# Antibody Fv variants against ribosomal protein bS6

Target, small ribosomal subunit protein bS6 from Candidatus Roizmanbacteria: MNNYEITFLLEDSKHTETIKKVIVELAGKVIEEKHWGKQSLVYPINKILVADYFTWKIQLAKDKLSGLKKTLNFDNHIIRFLLLKKEES

Starting Fv (H: heavy, L: light, each numbered sequentially; unprefixed residues are the target's): VH: QVQLKESGPGLVAPSQSLSITCTVSGLSLSSYDMNWVRQPPGKGLEWLGMIDPLGKETYNSTLKSRLSISKDNSKSQIFLKMNSLQTIDDARYYCVRAGIVFYAMEYWGQGTLVTVSA VL: QAVVTQESALTTSPGETVTLTCRSSTGAITDDDLVNWVQEKPDHLFTGLIGAVDYRLPGVPARFSGSLIGDKAALTITGAQTEDEAIYFCALGYNRQWVFGGGTKLTVL

Backbone model:
């Protein structure tokens, strides 16, 4: 199990329920959730100017990371996401 | 014991609209993507569109102007409407539940045959 | 726009290993792509086999496996059985849409 940080932008904040189910289905765990609220985008993404920002800390096995990325890339509610490995300190 | 059952008109006159209902048991529509797929007689598969847990629809771009997908979570039903049918729309129409990850088309109904004829 | 190409037909024998392939007109299929494999048996009995490139779905026999071979997605049946005689479709996810291949008719003699 590795620690990751995922930041994602949503049009509808209710979609966090689906993202949690994806993580659980991959045998991962959401450790910490932070909701930054609605933020203006520097320039439009798919004609969207405002999005809800989230940053979560998650645990996920390394061999499940590709599966998470594939699922999120196809997700029609996610405007953008960034997934970073977190080092133990 | 997930079950998907399509119910449609069987025969549709040219230029008329098609309405098909998929009744689902053994799952919650608020948790899964639901897809519509068709197979013309003796031919391959064509994806028509989907509706997600929050009710957002995505359609095959070549058919989008003729399609409408909706659902009623409380009745466990998903609906397909297609306008302006022609004989090229003859097919068996399937309701398909996608998996939570990868959107794999895991469970298929038996399909309902639709024939466009005068 | 993508055209997904599969072998039209393949023949194998019980106990043999057979590989079906799936090719995209838009470029190489990679580990970042969504690939779905589906089995059709008579009468119109469809069952999902593989999600993503290589994820075997629950309840699918271990003889079915998915992989990448060169630029193509592949479905391999290791030790084919007579009940594996079916039509096999792959589907690729593009721009949040699915495009099916034409299907491969597998005969097991």
């Amino acid at each position: 199990m590795n620690n990751y940080e995922i930041t994602f932008l949503l049009e509808d904040s209710k979609h966090t329920e689906t993202i949690k189910k994806v993580i659980v289905e991959l045998a991962g765990k959401v450790i910490e959730e932070k909701h930054w609220g609605k933020q203006s985008l520097v320039y439009p993404i798919n004609k969207i100017l405002v999005a809800d920002y989230f940053t979560w800390k998650i645990q996920l096995a390394k061999d499940k990371l590709s599966g998470l990325k594939k699922t999120l890339n196809f997700d029609n509610h996610i405007i953008r996401f960034l997934l970073l490995k977190k080092e133990e300190s | 014991q997930v079950q998907l059952k399509e119910s449609g008109p069987g025969l549709v006159a040219p230029s008329q609209s098609l309405s098909i209902t998929c009744t689902v048991s053994g799952l919650s529509l608020s948790s899964y993507d639901m897809n519509w797929v068709r197979q013309p007689p003796g031919k391959g598969l064509e994806w028509l569109g989907m509706i997600d847990p929050l009710g957002k629809e995505t359609y095959n771009s070549t058919l989008k102007s003729r399609l409408s997908i909706s659902k009623d979570n409380s009745k466990s039903q998903i609906f397909l409407k297609m306008n302006s049918l022609q004989t090229i729309d003859d097919a068996r129409y399937y309701c398909v539940r996608a998996g939570i990850v990868f959107y794999a088309m895991e469970y298929w109904g038996q399909g309902t045959l639709v024939t466009v004829s005068a | 726009q993508a055209v997904v190409t599969q072998e039209s037909a393949l023949t194998t024998s019980p106990g043999e290993t057979v590989t079906l392939t799936c090719r995209s007109s838009t470029g190489a299929i990679t580990d970042d792509d969504l690939v779905n494999w589906v089995q059709e048996k008579p009468d119109h009995l469809f069952t999902g086999l593989i999600g993503a490139v290589d994820y075997r779905l629950p309840g699918v026999p271990a003889r079915f496996s998915g992989s990448l071979i060169g630029d193509k997605a592949a479905l391999t049946i290791t030790g084919a059985q007579t009940e594996d005689e079916a039509i096999y479709f792959c589907a690729l996810g593009y721009n949040r849409q699915w495009v099916f291949g034409g299907g491969t008719k597998l005969t097991v003699l």

All structures and binding changes were predicted by computation, and none was measured.

## The heavy and light loops around Asn76

H:Lys56→Asp + H:Ile100→Val + L:Asp31→Glu weakened the modelled interaction. H:Asp56 lost the lysine's salt bridge to Glu11 and hydrogen bond to the Asn76 backbone. H:Val100 traded Lys21 for Glu25, and L:Glu31 lost the Ser66 hydrogen bond and Lys70 salt bridge. The polar losses probably mattered, and the starting Fv remained the parent sequence.

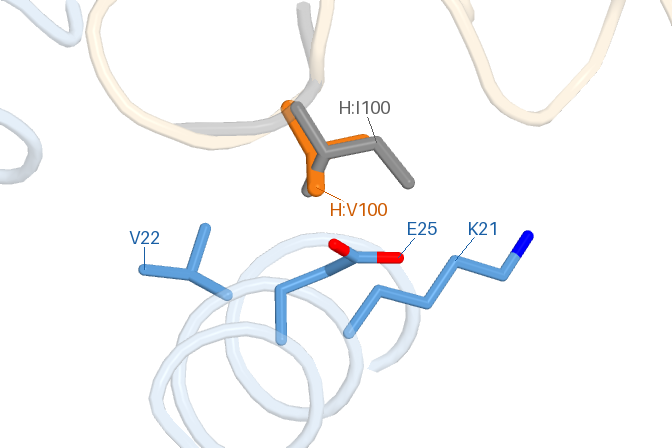
H:Ile100→Val beside Lys21, Val22 and Glu25, with the old side chain gray, the new one orange and target residues blue. Only one of the repeated predictions is pictured each time, with dashes for its possible hydrogen bonds; only those that persist from model to model count as bonds in the text.

H:Met105→Phe + L:Arg96→Lys scored above the parent sequence and replaced it. L:Lys96 kept the arginine's contacts with Phe74, Asn76 and the Asp75 backbone, but exchanged the Asn76 hydrogen bond for one to the Asn73 backbone. A flexible amine may suit these backbone carbonyls, though H:Phe105, without steady target contact, could have helped indirectly.

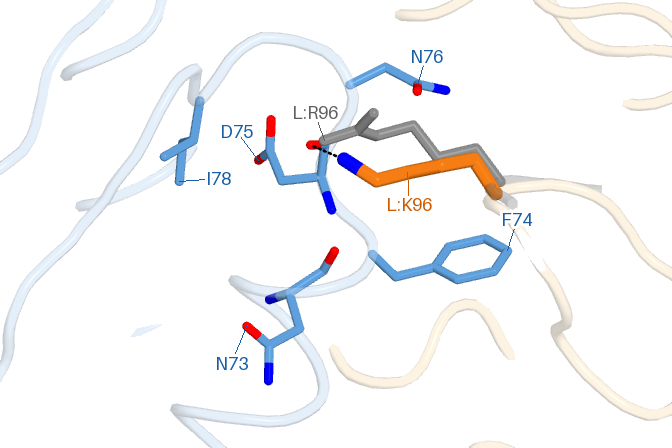
L:Arg96→Lys with Asn73, Phe74, Asp75 and Asn76.

With L:Leu34→Phe + L:Lys96→Leu, the modelled interaction became much weaker. L:Phe34 still lay against Lys70 and Phe74, but L:Leu96 could not form the lysine's hydrogen bonds and only grazed Phe74 and Asn76. Either poor reach at L:96 or extra bulk at L:34 could have been responsible.

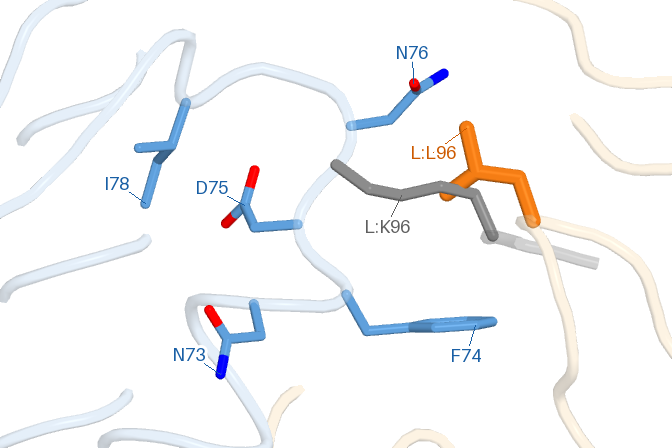
L:Lys96→Leu with Asn73, Phe74, Asp75 and Asn76.

H:Ser30→Tyr + H:Lys56→Arg + L:Trp98→Tyr scored far below the parent sequence. H:Tyr30 found no steady contact, and H:Arg56 preserved the lysine's salt bridge and hydrogen bond. L:Tyr98 lost the tryptophan's contact with Phe74, suggesting that the larger ring was needed to reach it.

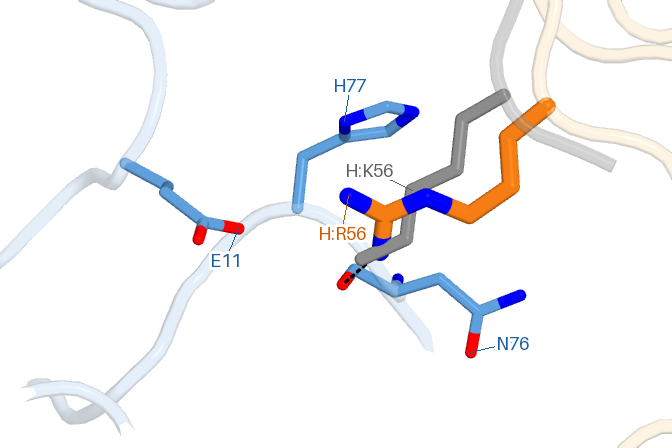
H:Lys56→Arg near Glu11, Asn76 and His77.

## Heavy-chain contacts at His15 and Thr71

H:Leu54→Asp + H:Ala104→Pro + H:Glu106→Asp strengthened the modelled interaction and became the parent sequence. The leucine had rested against Asp12, Lys14, His15 and His77, whereas H:Asp54 stayed by Lys14 and His15 and hydrogen-bonded to His15 and Thr18. A carboxylate plausibly suited this polar patch. The other substitutions made no steady target contact but may have shaped CDR-H3.

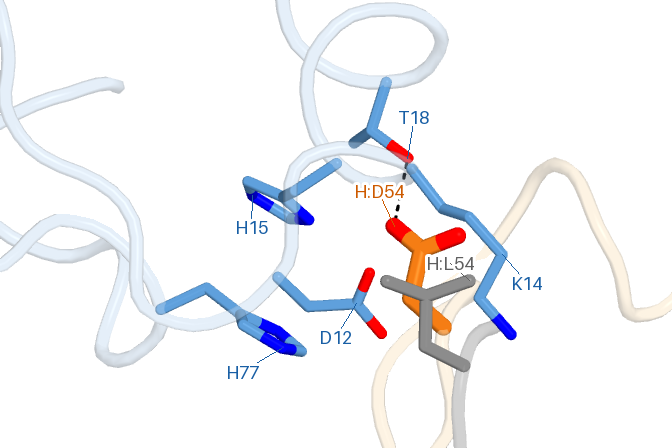
H:Leu54→Asp among Asp12, Lys14, His15, Thr18 and His77.

H:Asp54→Glu + H:Phe102→Gly scored below the parent sequence. The longer H:Glu54 still bonded to His15 and Thr18 but touched His77 instead of Lys14. H:Gly102 kept the backbone hydrogen bond to Thr71 while losing the ring's contact with Gly67, which may have left that surface uncovered.

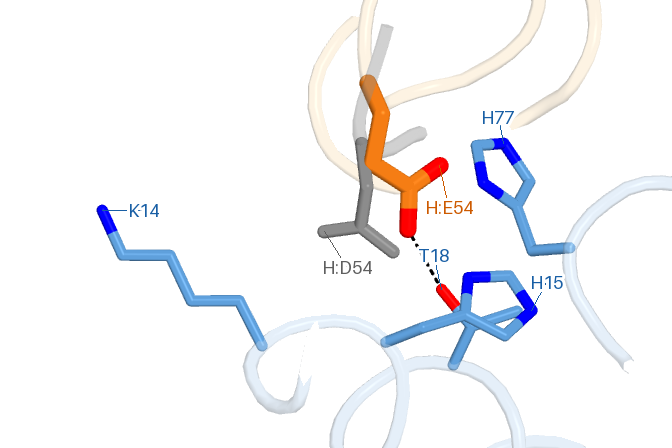
H:Asp54→Glu with Lys14, His15, Thr18 and His77.

H:Phe102→Leu alone made the modelled interaction stronger and was carried forward. Leucine retained the Gly67 contact and Thr71 backbone bond and also nestled against Lys70, so a branched aliphatic group seemed to fit this helix better than a flat ring. Elsewhere, H:Lys56 gained a salt bridge to Asp12, while H:Asp54 came close to the similarly charged Glu17.

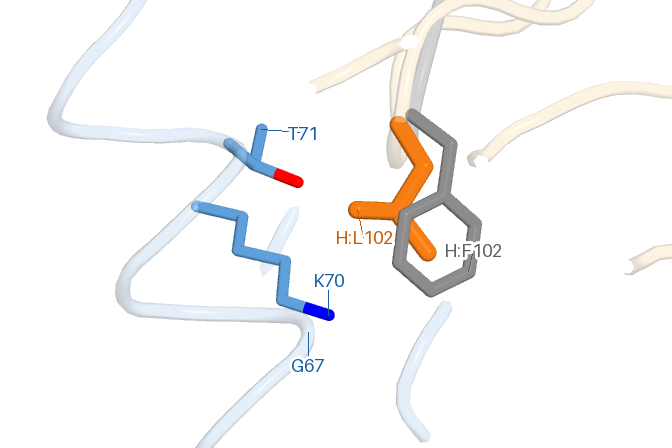
H:Phe102→Leu against Gly67, Lys70 and Thr71.

H:Asp54→Pro left the modelled interaction much weaker. The hydrogen bonds to His15 and Thr18 vanished, and proline made no steady contact in their place. Any relief from repulsion by Glu17 apparently failed to compensate, and the ring may also have distorted the loop.

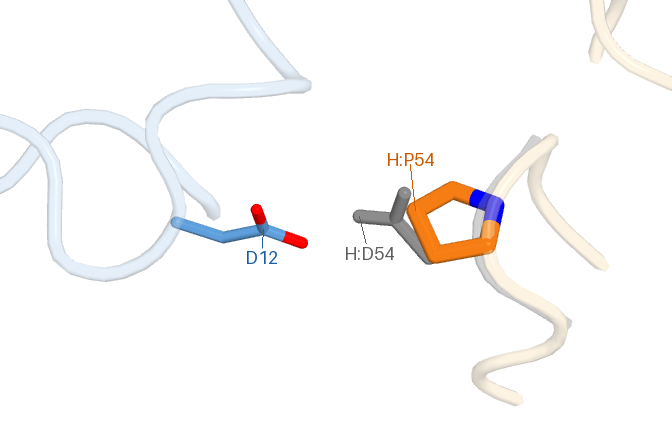
H:Asp54→Pro near Asp12, with the old binder overlaid on the new pose.

## The light chain at Phe74

L:Gly93→Tyr scored far below the parent sequence. Tyrosine pressed against Phe74, which glycine had only brushed, but H:Asp54 lost its bond to Thr18 and H:Ser30 its backbone bond to Lys21. The added bulk may have nudged the whole Fv out of position.

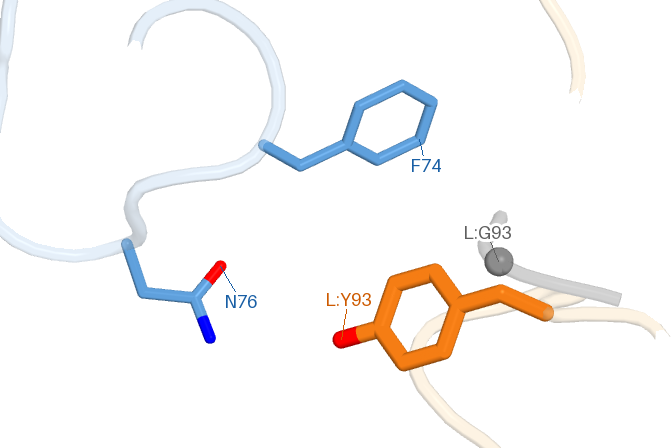
L:Gly93→Tyr beside Phe74 and Asn76.

L:Lys96→Phe scored about level with the parent sequence, which was retained. The ring gave up the Asn73 backbone hydrogen bond but lay along Phe74, Asp75 and Asn76. Broad contact apparently could stand in for polar bonding, so a positive charge did not seem essential here.

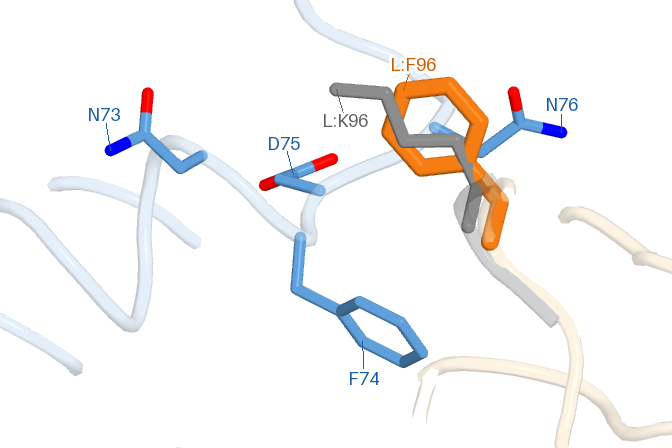
L:Lys96→Phe with Asn73, Phe74, Asp75 and Asn76.

## CDR-H2 between Thr18 and His77

After H:Pro53→Val, the modelled interaction was far weaker. The proline had only lightly touched Thr18 and Lys21, yet the variant could not be placed reliably on the target. Such slight contacts did not explain the loss; proline may instead have held the loop in shape.

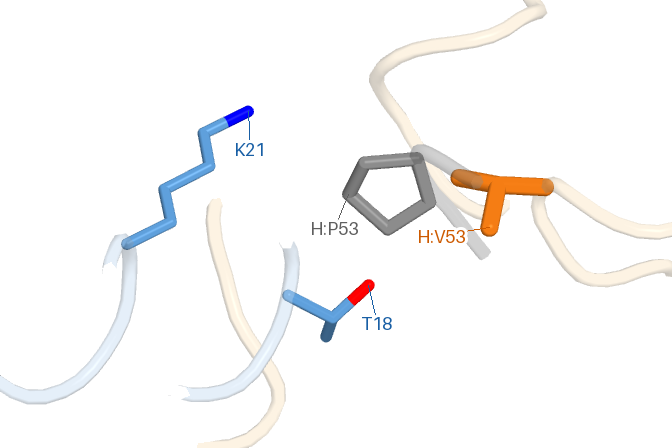
H:Pro53→Val near Thr18 and Lys21.

H:Glu57→Asp + H:Thr58→Gly scored far below the parent sequence. The backbone bond from H:57 to His77 disappeared, as did the threonine's hydrogen bonds to Asn76 and His77, and H:Lys56 lost Asp12. Glycine removed a hydroxyl and probably loosened this stretch.

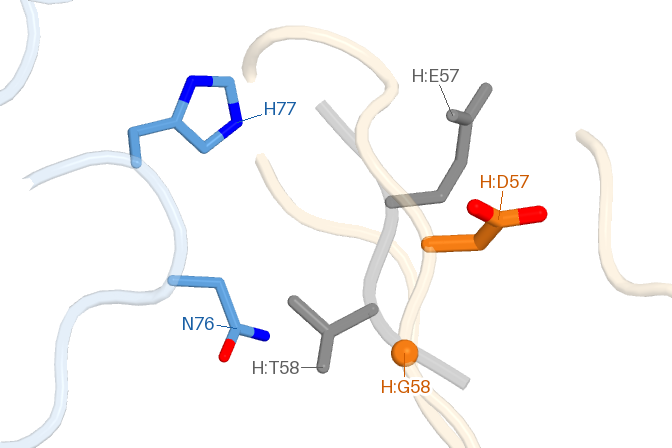
H:Glu57→Asp + H:Thr58→Gly beside Asn76 and His77.

H:Glu57→Pro + L:Asp54→Lys left the modelled interaction essentially unchanged, and neither was kept. H:Pro57 lost the backbone bond and merely skimmed His77, while L:54 had no steady target contact before or after. That bond thus looked dispensable, pointing tentatively to H:Thr58 as the costlier loss in the preceding variant.

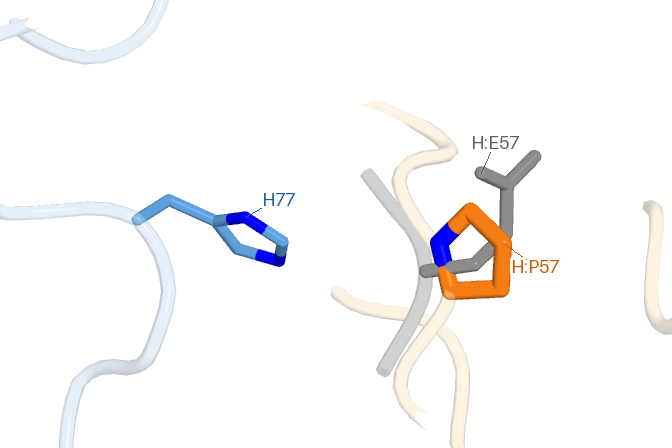
H:Glu57→Pro next to His77.

## CDR-L1 at Lys70

L:Asp32→Asn + L:Leu34→Val weakened the modelled interaction sharply. Neutral L:Asn32 lost the aspartate's faint contact with Lys70, while the shorter L:Val34 still reached Phe74. Across the interface, H:Asp54 lost its Thr18 bond. Reduced charge attraction or a looser fit might have been responsible, but the local changes were small for such a drop.

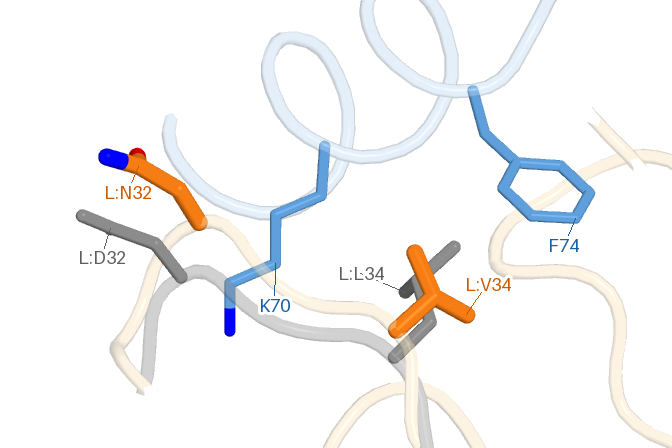
L:Asp32→Asn + L:Leu34→Val with Lys70 and Phe74.

L:Asp32→Glu scored much like the parent sequence and was not adopted. Both acids made only glancing contact with Lys70, so length seemed to matter little when the charge was preserved.

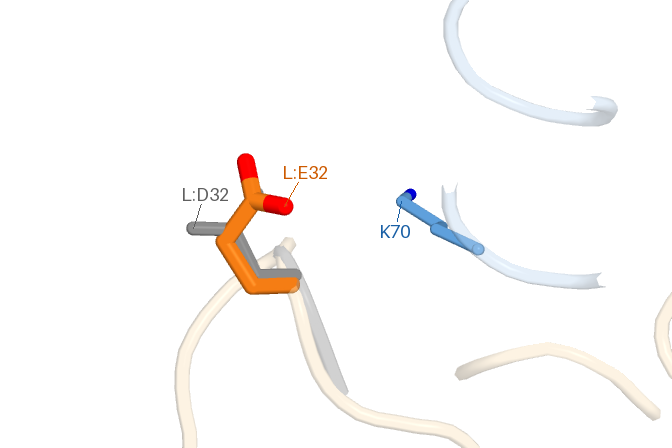
L:Asp32→Glu near Lys70.

## The heavy chain across both target helices

H:Asp54→Tyr + H:Ile100→Val + L:Gly93→Asn scored far below the parent sequence. H:Tyr54 bonded to His15 and leaned on His77 but lost Thr18. H:Val100 kept Lys21 and Val22, and L:Asn93 made no steady contact. The Fv shifted on the target, possibly to accommodate the larger residues at H:54 and L:93.

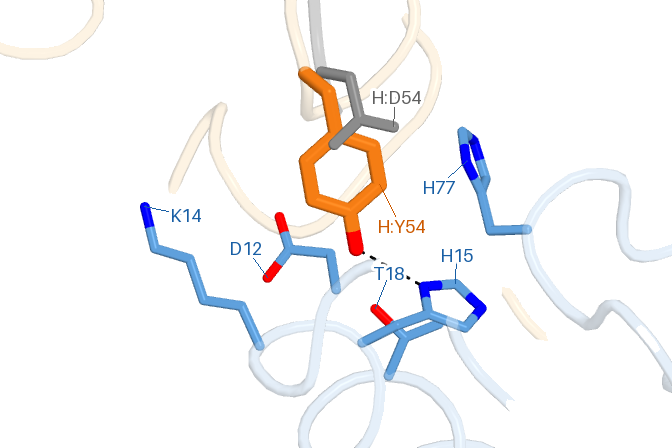
H:Asp54→Tyr near His15, Thr18 and His77, with the old binder overlaid on the new pose.

The reversion H:Asp54→Leu made the modelled interaction much weaker. Leucine could not hydrogen-bond to His15 or Thr18, and no dependable binding arrangement emerged. Although the starting Fv had accommodated leucine, this parent sequence appeared to rely on the aspartate.

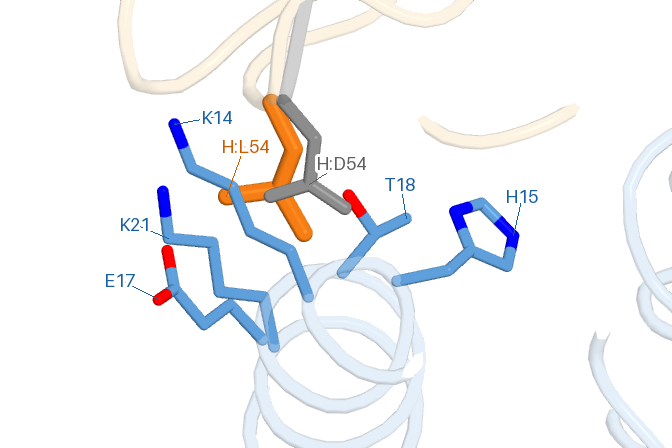
H:Asp54→Leu near His15, Glu17 and Thr18, with the variant overlaid on the parent sequence's pose.

H:Ser30→Thr + H:Pro53→Val + H:Leu102→Asn scored far below the parent sequence. H:Thr30 kept the backbone bond to Lys21, and H:Val53 settled against Thr18, whose bond to H:Asp54 was lost. H:Asn102 added a hydrogen bond to Thr71 but gave up Gly67 and Lys70. Since H:Pro53→Val had been costly alone, the asparagine's share was uncertain.

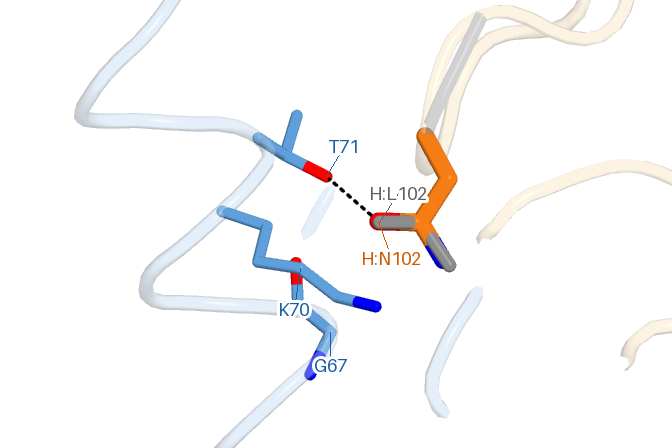
H:Leu102→Asn with Gly67, Lys70 and Thr71.

## What the predictions favored at this interface

The best design carried H:Leu54→Asp + H:Phe102→Leu + H:Ala104→Pro + H:Met105→Phe + H:Glu106→Asp + L:Arg96→Lys. It scored far above the starting Fv, with a confidently predicted interface.

Final Fv: VH: QVQLKESGPGLVAPSQSLSITCTVSGLSLSSYDMNWVRQPPGKGLEWLGMIDPDGKETYNSTLKSRLSISKDNSKSQIFLKMNSLQTIDDARYYCVRAGIVLYPFDYWGQGTLVTVSA VL: QAVVTQESALTTSPGETVTLTCRSSTGAITDDDLVNWVQEKPDHLFTGLIGAVDYRLPGVPARFSGSLIGDKAALTITGAQTEDEAIYFCALGYNKQWVFGGGTKLTVL

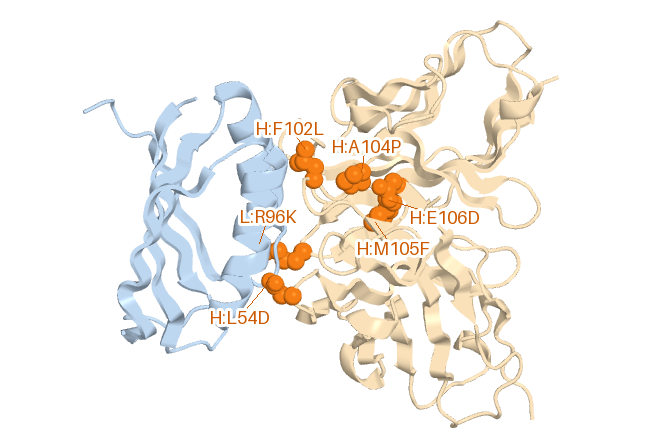
The final complex, with the target pale blue, the binder pale orange and side chains differing from the start as orange spheres.

On the polar side, the predictions favored a short carboxylate at H:54 for His15 and Thr18, supported by H:Pro53. With less direct evidence, they favored H:Lys56 near the acidic Glu11 and Asp12, and the H:Thr58 hydroxyl at Asn76 and His77.

Along the helices, they favored leucine at H:102 against Gly67 and Lys70, while nonpolar H:Ile100 and H:Val101 covered Val22 and its neighbors. Phe74 was surrounded by L:Leu34, L:Trp98, L:Lys96 and H:Tyr103, although H:Val101 and H:Tyr103 were never varied. L:96 accepted either lysine or phenylalanine, and the retained acids at L:31 and L:32 faced Lys70.

The predictions disfavored bulk at L:93, valine at H:53, and leucine or proline in place of H:Asp54. Variants that shrank H:Thr58, L:Leu34 or L:Trp98 also scored lower, though always alongside other substitutions. An added contact was not enough when the hydrogen bond from H:Asp54 to Thr18 was lost.